# Tuning a minibinder against a cis-CaaD-like tautomerase protein

Our target is a tautomerase cis-CaaD-like domain-containing protein from Opisthokonta, or possibly one domain of it: MPLHRLYVPPNLYTPEEKSAIAKAITGVYSGLPTFYVVVVFVDVPKQNYFVGGEQTDRFLRIVVHHVARQFASDERKRNFMDRYEAALEPWTKRKGIDWEIQVAALDHVSWNENGIRPPLGDTEAEKLWKELNRPVPYEPEKGGFKTKL

We start from this 75-residue minibinder: HRRRRRRRQAAKLFRAIMFIARALRQFRRKKKALAKSGDGGDDDDDYYYYLSNQIAQLEAALEELIEEFFRVARQ

A model of the two together, with the target as the first chain:
């Protein structure tokens, strides 16, 4: 599950821009069920938003948590960052603001969707979840597990 | 174009139904075997409850998919 929290100054983006940003972020993740991608905008007023000890209304902080896929190498992590930056360029670089994006990897074992342990990547169960675009129970071996879930 | 799309959707639904039905049978088998063993500690009670919840979710998903399959077939 990629969770994207965007800490935004109020009124930096219109509702239409937020929708476009959420769709662009979702488009970065080919191969995942679409419902895995969650985008949340958190309004942070200028009096509560500090960079370098100074208030700002021209800064975007993005915190990303990855669970469903782990990158095998630093090279793949950097390639992801490049793809992510390219996808958001209209609303970061072209917006003329400063921004920071950080990705943290979280433990797959400690993750549930509707109370179900999600299947491992590239499994029959993950393919089914992608086709249905919702979680359903599955036989453990169909999700890449050899033991009870 | 619409006829081909409907056939693809129906095929996807049928495969999903078969996948879910198989999973449901396997979970029911495990629950039945666990109940017969009678060797329960707290871990077995937790697993029995887990299996019951999974079965309920599979039954709900199967019903929804079967209804959707027939809805697609009637178009």
């Amino acid at each position: 599950m990629p969770l994207h929290r965007l800490y935004v100054p109020p009124n930096l983006y219109t509702p239409e821009e937020k929708s476009a940003i959420a769709k662009a972020i979702t488009g970065v993740y080919s191969g995942l069920p679409t419902f895995y991608v969650v985008v949340v905008f958190v309004d942070v007023p200028k009096q509560n938003y500090f960079v370098g000890g100074e208030q700002t209304d021209r800064f975007l902080r993005i915190v990303v948590h990855h669970v469903a896929r782990q990158f095998a190498s630093d090279e793949r992590k950097r390639n992801f960052m490049d793809r992510y930056e390219a996808a958001l360029e209209p609303w970061t670089k072209r917006k003329g603001i400063d921004w920071e994006i950080q990705v943290a990897a979280l433990d797959h074992v400690s993750w549930n969707e509707n109370g179900i342990r999600p299947p491992l990547g590239d499994t029959e169960a993950e393919k089914l979840w992608k086709e249905l675009n919702r979680p359903v129970p599955y036989e453990p071996e169909k999700g890449g597990f050899k033991t009870k879930l | 174009h619409r006829r081909r799309r409907r056939r693809r959707q129906a095929a996807k639904l049928f495969r999903a139904i078969m996948f879910i039905a198989r999973a449901l049978r396997q979970f029911r088998r495990k629950k039945k075997a666990l109940a017969k063993s009678g060797d329960g500690g707290d871990d077995d009670d937790d697993y029995y409850y887990y299996l019951s919840n999974q079965i309920a979710q599979l039954e709900a998903a199967l019903e929804e998919l079967i209804e959707e399959f027939f809805r697609v077939a009637r178009q």

The site lies toward the target's C-terminal end, where helices and loops present hydrophobic residues such as Leu128, Leu132, Pro137 and Tyr138 among charged ones such as Arg134, Glu139 and Lys142. The binder meets it with two helices. As we go, any residue numbered above 100 is the target's, and the rest are the binder's.

Nothing here is measured in a lab: every structure and every outcome is a computed prediction. In each round we compare a variant with the best so far, which we'll call the working design.

## Round 1: Leu58 to Ser

We begin in the second helix with Leu58 to Ser, and the variant ranks higher. Both side chains rest against the target's Pro137. Elsewhere, Ala16 now meets Leu132, Tyr50 meets Lys148 and Leu65 meets Arg134, while Gln54 leaves Pro137. Perhaps the smaller side chain lets the helices settle more comfortably. Ser58 is carried forward.

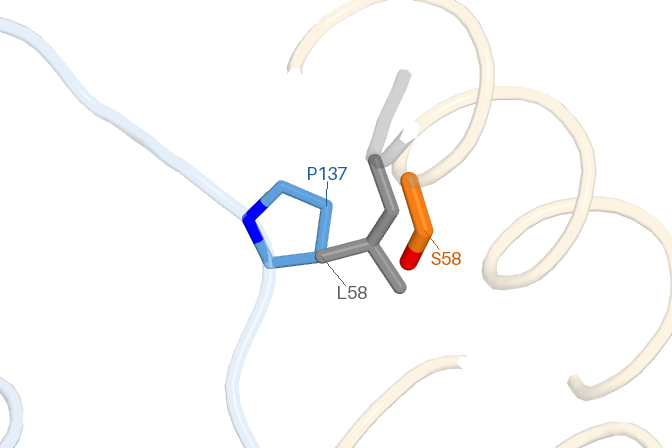
Leu58 to Ser beside Pro137, with the old side chain in gray, the new one in orange and the target in blue. Dashes in these pictures mark polar contacts in a single prediction; the description keeps to bonds found in a majority of the models.

## Round 2: Phe19 to Asn

Phe19 to Asn, in the first helix, ranks lower. The phenylalanine ring lies against Ala125, Leu128, Tyr138 and Lys142, whereas asparagine only grazes Leu128. The new contacts of Tyr50 and Leu65 disappear too. A short, polar side chain probably cannot cover this largely nonpolar patch, and Phe19 stays.

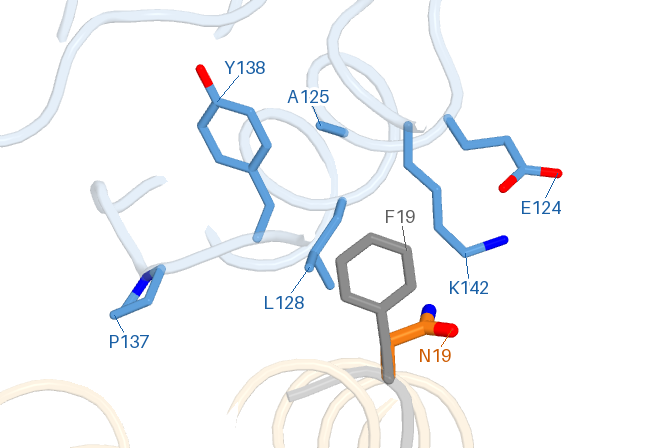
Phe19 to Asn among the target's Ala125, Leu128, Tyr138 and Lys142.

## Round 3: Phe27 to Ile

Further along that helix, Phe27 to Ile ranks far lower and is discarded. Phenylalanine only brushes Pro137, Tyr138 and Pro140, yet with isoleucine the binder can't be placed reliably on the target. A flat aromatic ring may suit these ring-bearing neighbors better than a branched side chain, though such light contacts hardly explain so large a drop.

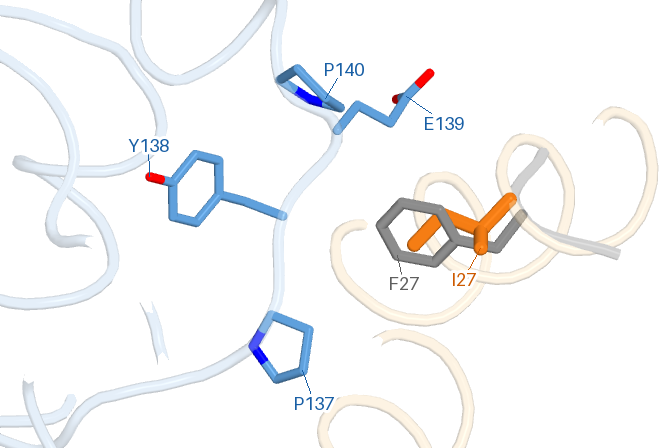
Phe27 to Ile, laid onto the earlier design's pose, near the target's Pro137, Tyr138 and Pro140.

## Round 4: Lys12 to Arg

With Lys12 to Arg, in the first helix, the ranking is about the same. Lysine has no stable partner here, and arginine, with the same positive charge, just reaches Glu131. Meanwhile Leu65 slips off Arg134. The working design keeps its lysine.

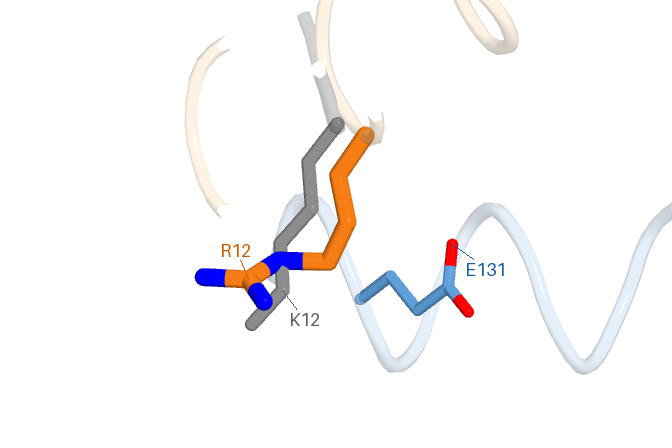
Lys12 to Arg beside the target's Glu131.

## Round 5: Lys32 to Ala, Lys36 to Ala, Gln57 to Ala, Ser58 to Met

Now Lys32, Lys36 and Gln57 each go to Ala, and Ser58 to Met. The combination ranks lower and is dropped. Positions 32 and 36, in the first helix, make no lasting contact before or after. Gln57 lies against Ile116 and Pro137, but alanine only skims Pro137. Met58 still meets that proline, while Arg22 loses its salt bridge to Glu139. Renewed bulk at 58 or lost packing at 57 could be responsible; we can't separate them.

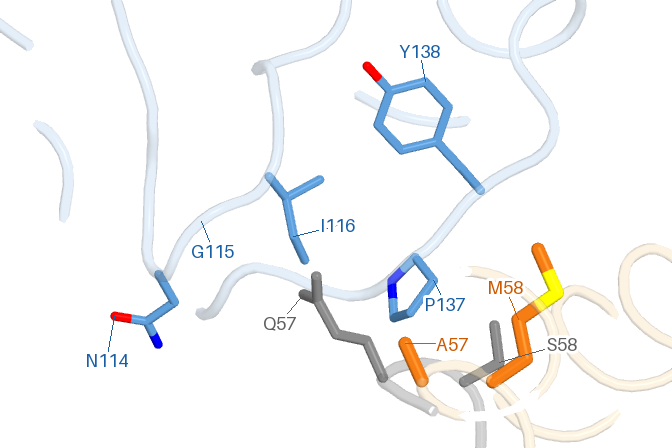
Gln57 to Ala and Ser58 to Met near the target's Ile116 and Pro137.

## Round 6: Phe27 to Ile, Asp46 to Trp

Pair Phe27 to Ile with Asp46 to Trp, and the result ranks far lower. Asp46, in the second helix, has only a glancing contact with Lys148, and the variant has no dependable placement to inspect. Ile27 alone has the same effect, so we learn only that tryptophan doesn't rescue it. Neither change is kept.

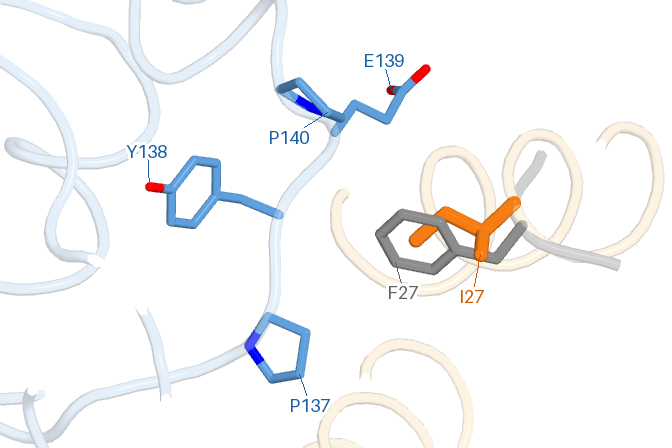
Phe27 to Ile, overlaid on the earlier design's pose, with target residues Pro137 through Pro140.

## Round 7: Leu13 to Phe

Leu13 to Phe, in the first helix, ranks far lower. Leucine sits at the edge of the interface, lightly touching Leu132, and with phenylalanine the modelled complex becomes uncertain. The larger ring might crowd the target or the binder's own helices, but the contacts don't settle that. Leucine remains.

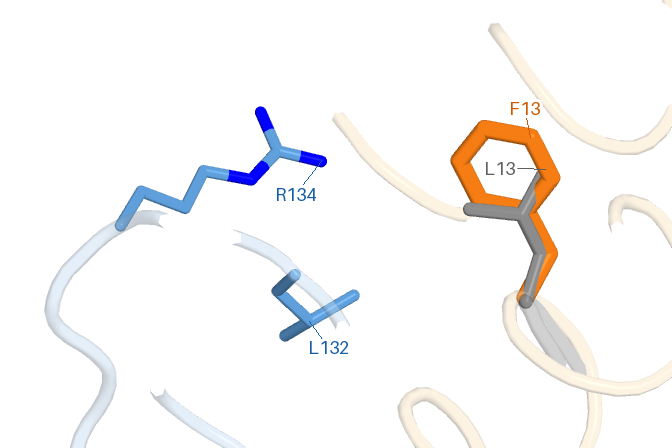
Leu13 to Phe, superimposed on the earlier design's pose, near the target's Leu132 and Arg134.

## Round 8: Glu68 to Gln

Changing Glu68 to Gln, in the second helix, leaves the ranking essentially level. The neutral amide gives up glutamate's salt bridge to Arg134, and Leu65 loses that arginine as well. This bridge seems to contribute little, as is common when water competes for the charges. We continue with Glu68.

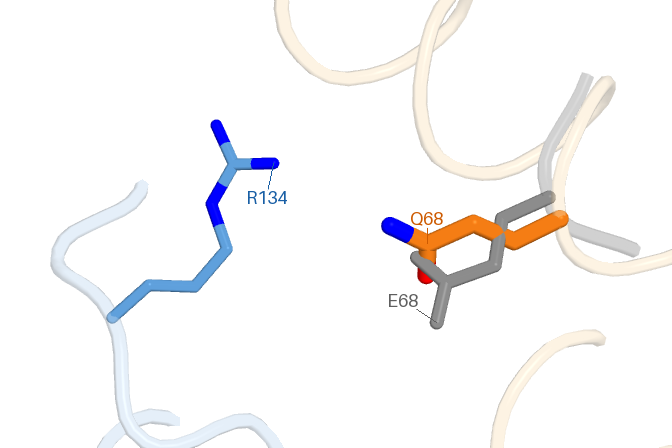
Glu68 to Gln beside the target's Arg134.

## Round 9: Gln57 to Leu

Next is Gln57 to Leu, also in the second helix, which ranks higher. Glutamine contacts both Ile116 and Pro137, while leucine contacts only Ile116. So the gain probably comes from a better chemical match, with one hydrophobic side chain against another. Leu57 joins the working design.

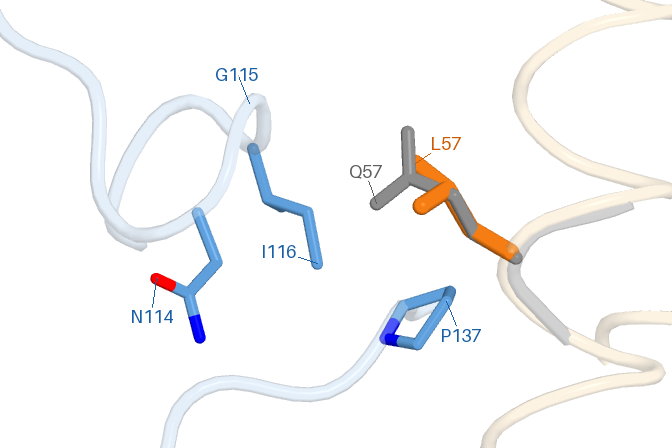
Gln57 to Leu with the target's Asn114, Gly115, Ile116 and Pro137.

## Round 10: Arg22 to Lys

Back in the first helix, Arg22 to Lys makes no real difference to the ranking. Arginine is at this point only just in reach of Glu139. Lysine settles against it but also sits near the positive Lys142, so attraction and repulsion may offset each other. Glu64 gains a salt bridge to Arg134, without evident benefit. Arg22 stays.

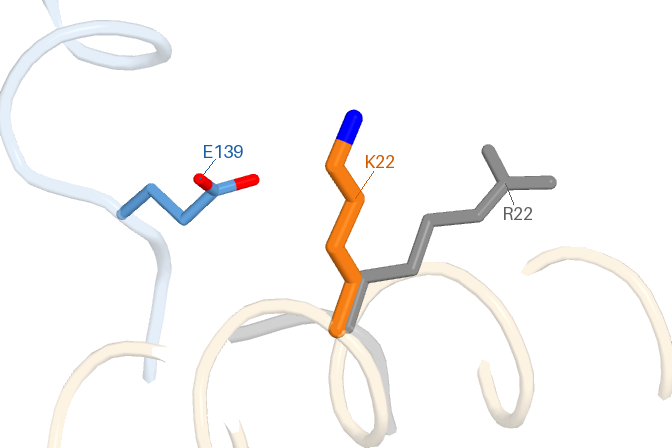
Arg22 to Lys beside the target's Glu139.

## Round 11: Phe19 to Met

Phe19 to Met ranks about even with the working design. Methionine keeps Leu128 and picks up Glu124, giving up Ala125, Tyr138 and Lys142. Nearby, Gln26 trades its contact with Glu139 for a hydrogen bond to Glu141. Compare asparagine in round 2: this position seems to need a sizeable nonpolar side chain, aromatic or not. We retain phenylalanine.

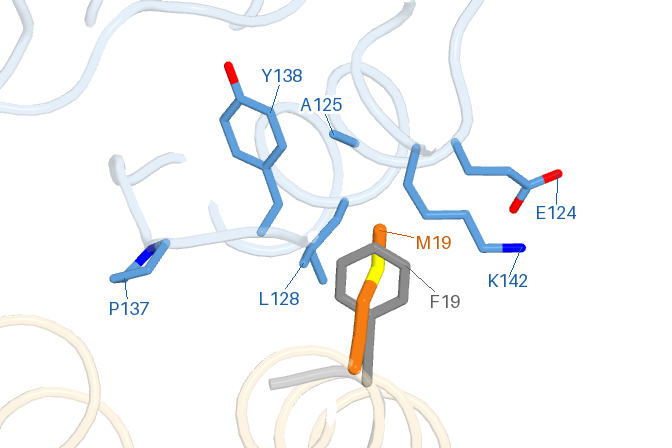
Phe19 to Met among the target's Glu124, Ala125, Leu128, Tyr138 and Lys142.

## Round 12: Asn53 to Arg, Glu67 to Arg

Together, Asn53 to Arg and Glu67 to Arg, both in the second helix, rank higher. Where asparagine scarcely reaches Gly115, the longer arginine donates a hydrogen bond to its backbone. Ala61 also comes to rest on Pro137. Position 67 has no stable contact either way, which makes Arg53 the tempting explanation, but the shift in overall charge could matter too. Both changes go forward.

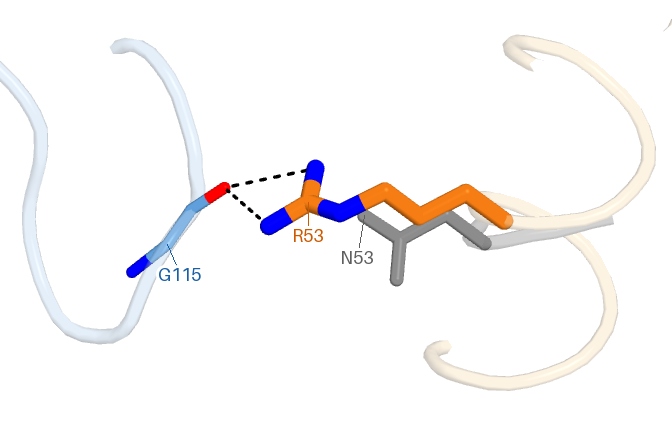
Asn53 to Arg beside the target's Gly115.

## Round 13: Arg22 to Met, Phe27 to Ile, Tyr50 to Ile, Glu68 to Gln

This round combines Arg22 to Met, Phe27 to Ile, Tyr50 to Ile and Glu68 to Gln, and it ranks far lower. In the working design, Arg22 and Glu68 form salt bridges to Glu139 and Arg134, and Phe27 rests on Pro140. Tyr50, in the second helix, lies along Lys148 and hydrogen-bonds to the backbone of Leu149. The variant has no trustworthy arrangement and is set aside. Ile27 could account for that alone, so we can't judge the other changes.

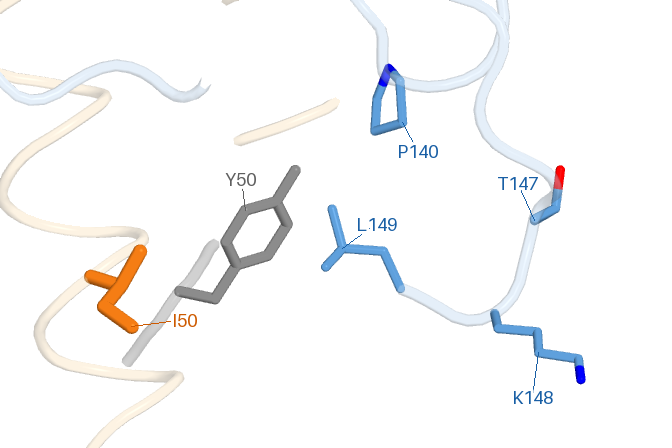
Tyr50 to Ile near the target's Pro140, Thr147, Lys148 and Leu149.

## Round 14: Ser58 to Trp

Taking Ser58 to Trp sends the design far lower in the ranking. Serine fits against Pro137, while tryptophan leaves the binder's position unresolved. With serine outranking leucine, and methionine part of a lower-ranked set, the likely reading is that space here is tight. Serine stays.

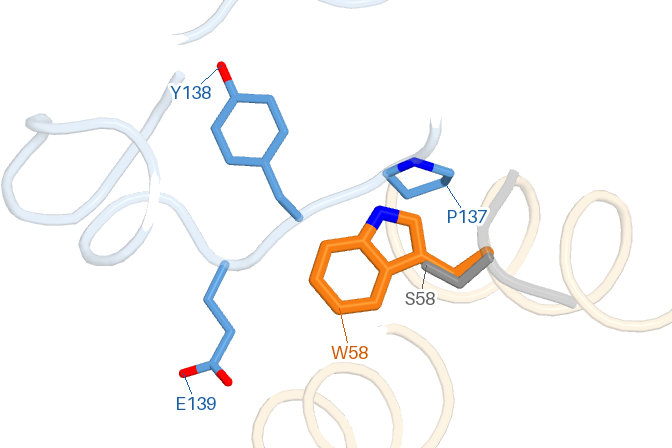
Ser58 to Trp with the target's Pro137, Tyr138 and Glu139.

## Round 15: Phe19 to Trp, Lys30 to Asn, Tyr50 to Trp, Glu64 to Val

Phe19 to Trp and Lys30 to Asn in the first helix come with Tyr50 to Trp and Glu64 to Val in the second. The set ranks lower and isn't kept. Trp19 holds phenylalanine's partners and adds Glu124, Asn30 loses a faint contact with Glu141, and position 64 still just brushes Arg134. Trp50 shifts onto Pro140 and Leu149, without tyrosine's hydrogen bond. Arg22, Phe27 and Ser58 all lose packing, so the bigger rings may disturb the fit, though no single change can be blamed.

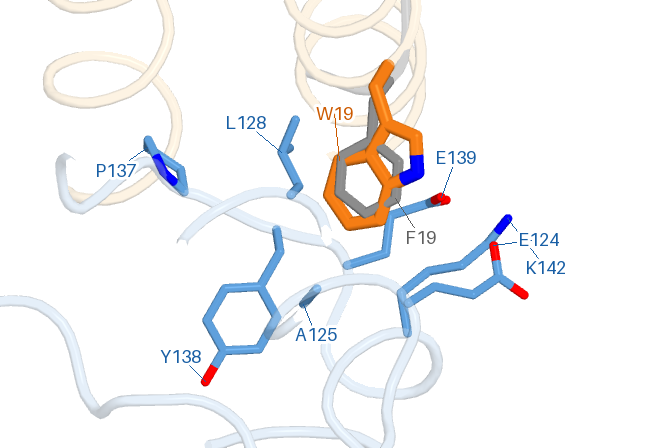
Phe19 to Trp among the target's Glu124, Ala125, Leu128, Tyr138 and Lys142.

## Round 16: Ala16 to Gly, Ile20 to Val, Arg22 to Lys, Glu68 to Asp

Ala16 to Gly, Ile20 to Val and Arg22 to Lys in the first helix, plus Glu68 to Asp in the second, give a design that ranks higher. Alanine's packing against Leu132 becomes glycine's light touch on Leu128 and Leu132. Val20 keeps Val136, Lys22 stays against Glu139 without the salt bridge, and Asp68 preserves the bridge to Arg134. Leu65 gains Leu132. Every side chain shrinks, which may allow a snugger fit, but the credit belongs to the group. All four are adopted.

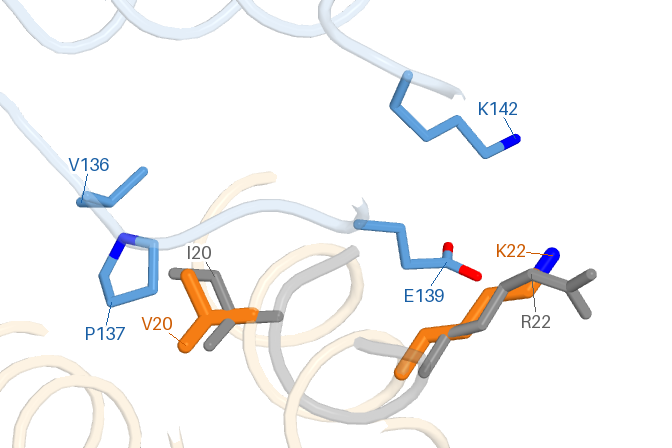
Arg22 to Lys and Ile20 to Val with the target's Val136, Pro137, Glu139 and Lys142.

## Round 17: Lys30 to Arg

After Lys30 to Arg, the ranking hardly moves. Either positive side chain forms a salt bridge with Glu141, and arginine also meets Thr147. Ala23 gains Glu139 and Gln26 hydrogen-bonds to Glu139 and Glu141, but Lys22 lets go of Glu139 and Tyr47 of Thr147. These trades apparently balance, and we keep lysine.

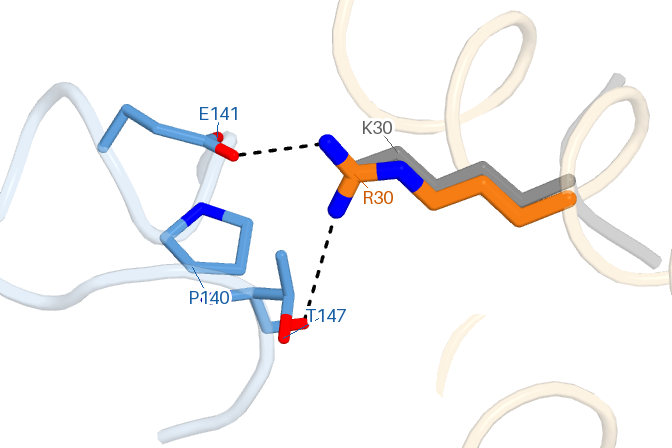
Lys30 to Arg near the target's Pro140, Glu141 and Thr147.

## What this target wants from a binder

The best design overall comes from round 16: HRRRRRRRQAAKLFRGIMFVAKALRQFRRKKKALAKSGDGGDDDDDYYYYLSRQIALSEAALEELIRDFFRVARQ

It carries Gly16, Val20, Lys22, Arg53, Leu57, Ser58, Arg67 and Asp68. It ranks far higher than the start, and its interface is predicted with confidence.

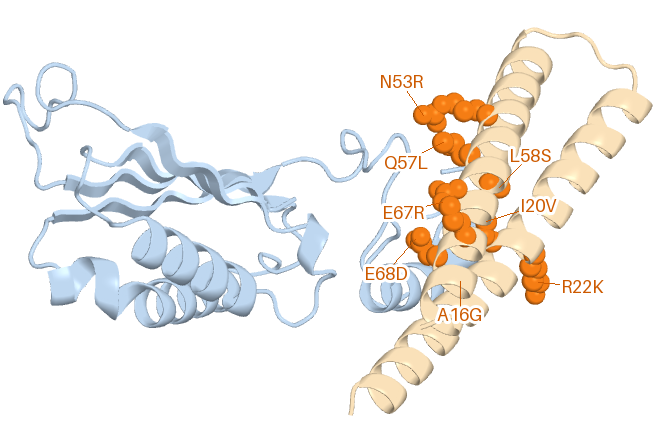
The whole final complex, with the target in pale blue, the binder in pale orange and side chains that differ from the start as orange spheres.

On the first helix, the predictions favor a sizeable hydrophobic residue at 19, phenylalanine or methionine, against Leu128, and phenylalanine at 27 against Pro140. Around them, Val20 and Ala23 cover Val136 and Tyr138, while Arg15 and Lys30 pair with Glu131 and Glu141.

On the second helix, they favor a small residue at 58, facing Pro137, and leucine at 57, although its Ile116 contact isn't among the final design's firm ones. Tyr50 and Arg53 hydrogen-bond to the target's backbone, but neither is tested alone. Leu65 adds nonpolar contact with Leu132.

Swapping lysine and arginine at 12, 22 or 30 matters little, as does removing the charge at 68. What the predictions steer us away from is a small polar residue at 19, isoleucine at 27, phenylalanine at 13 and bulk at 58.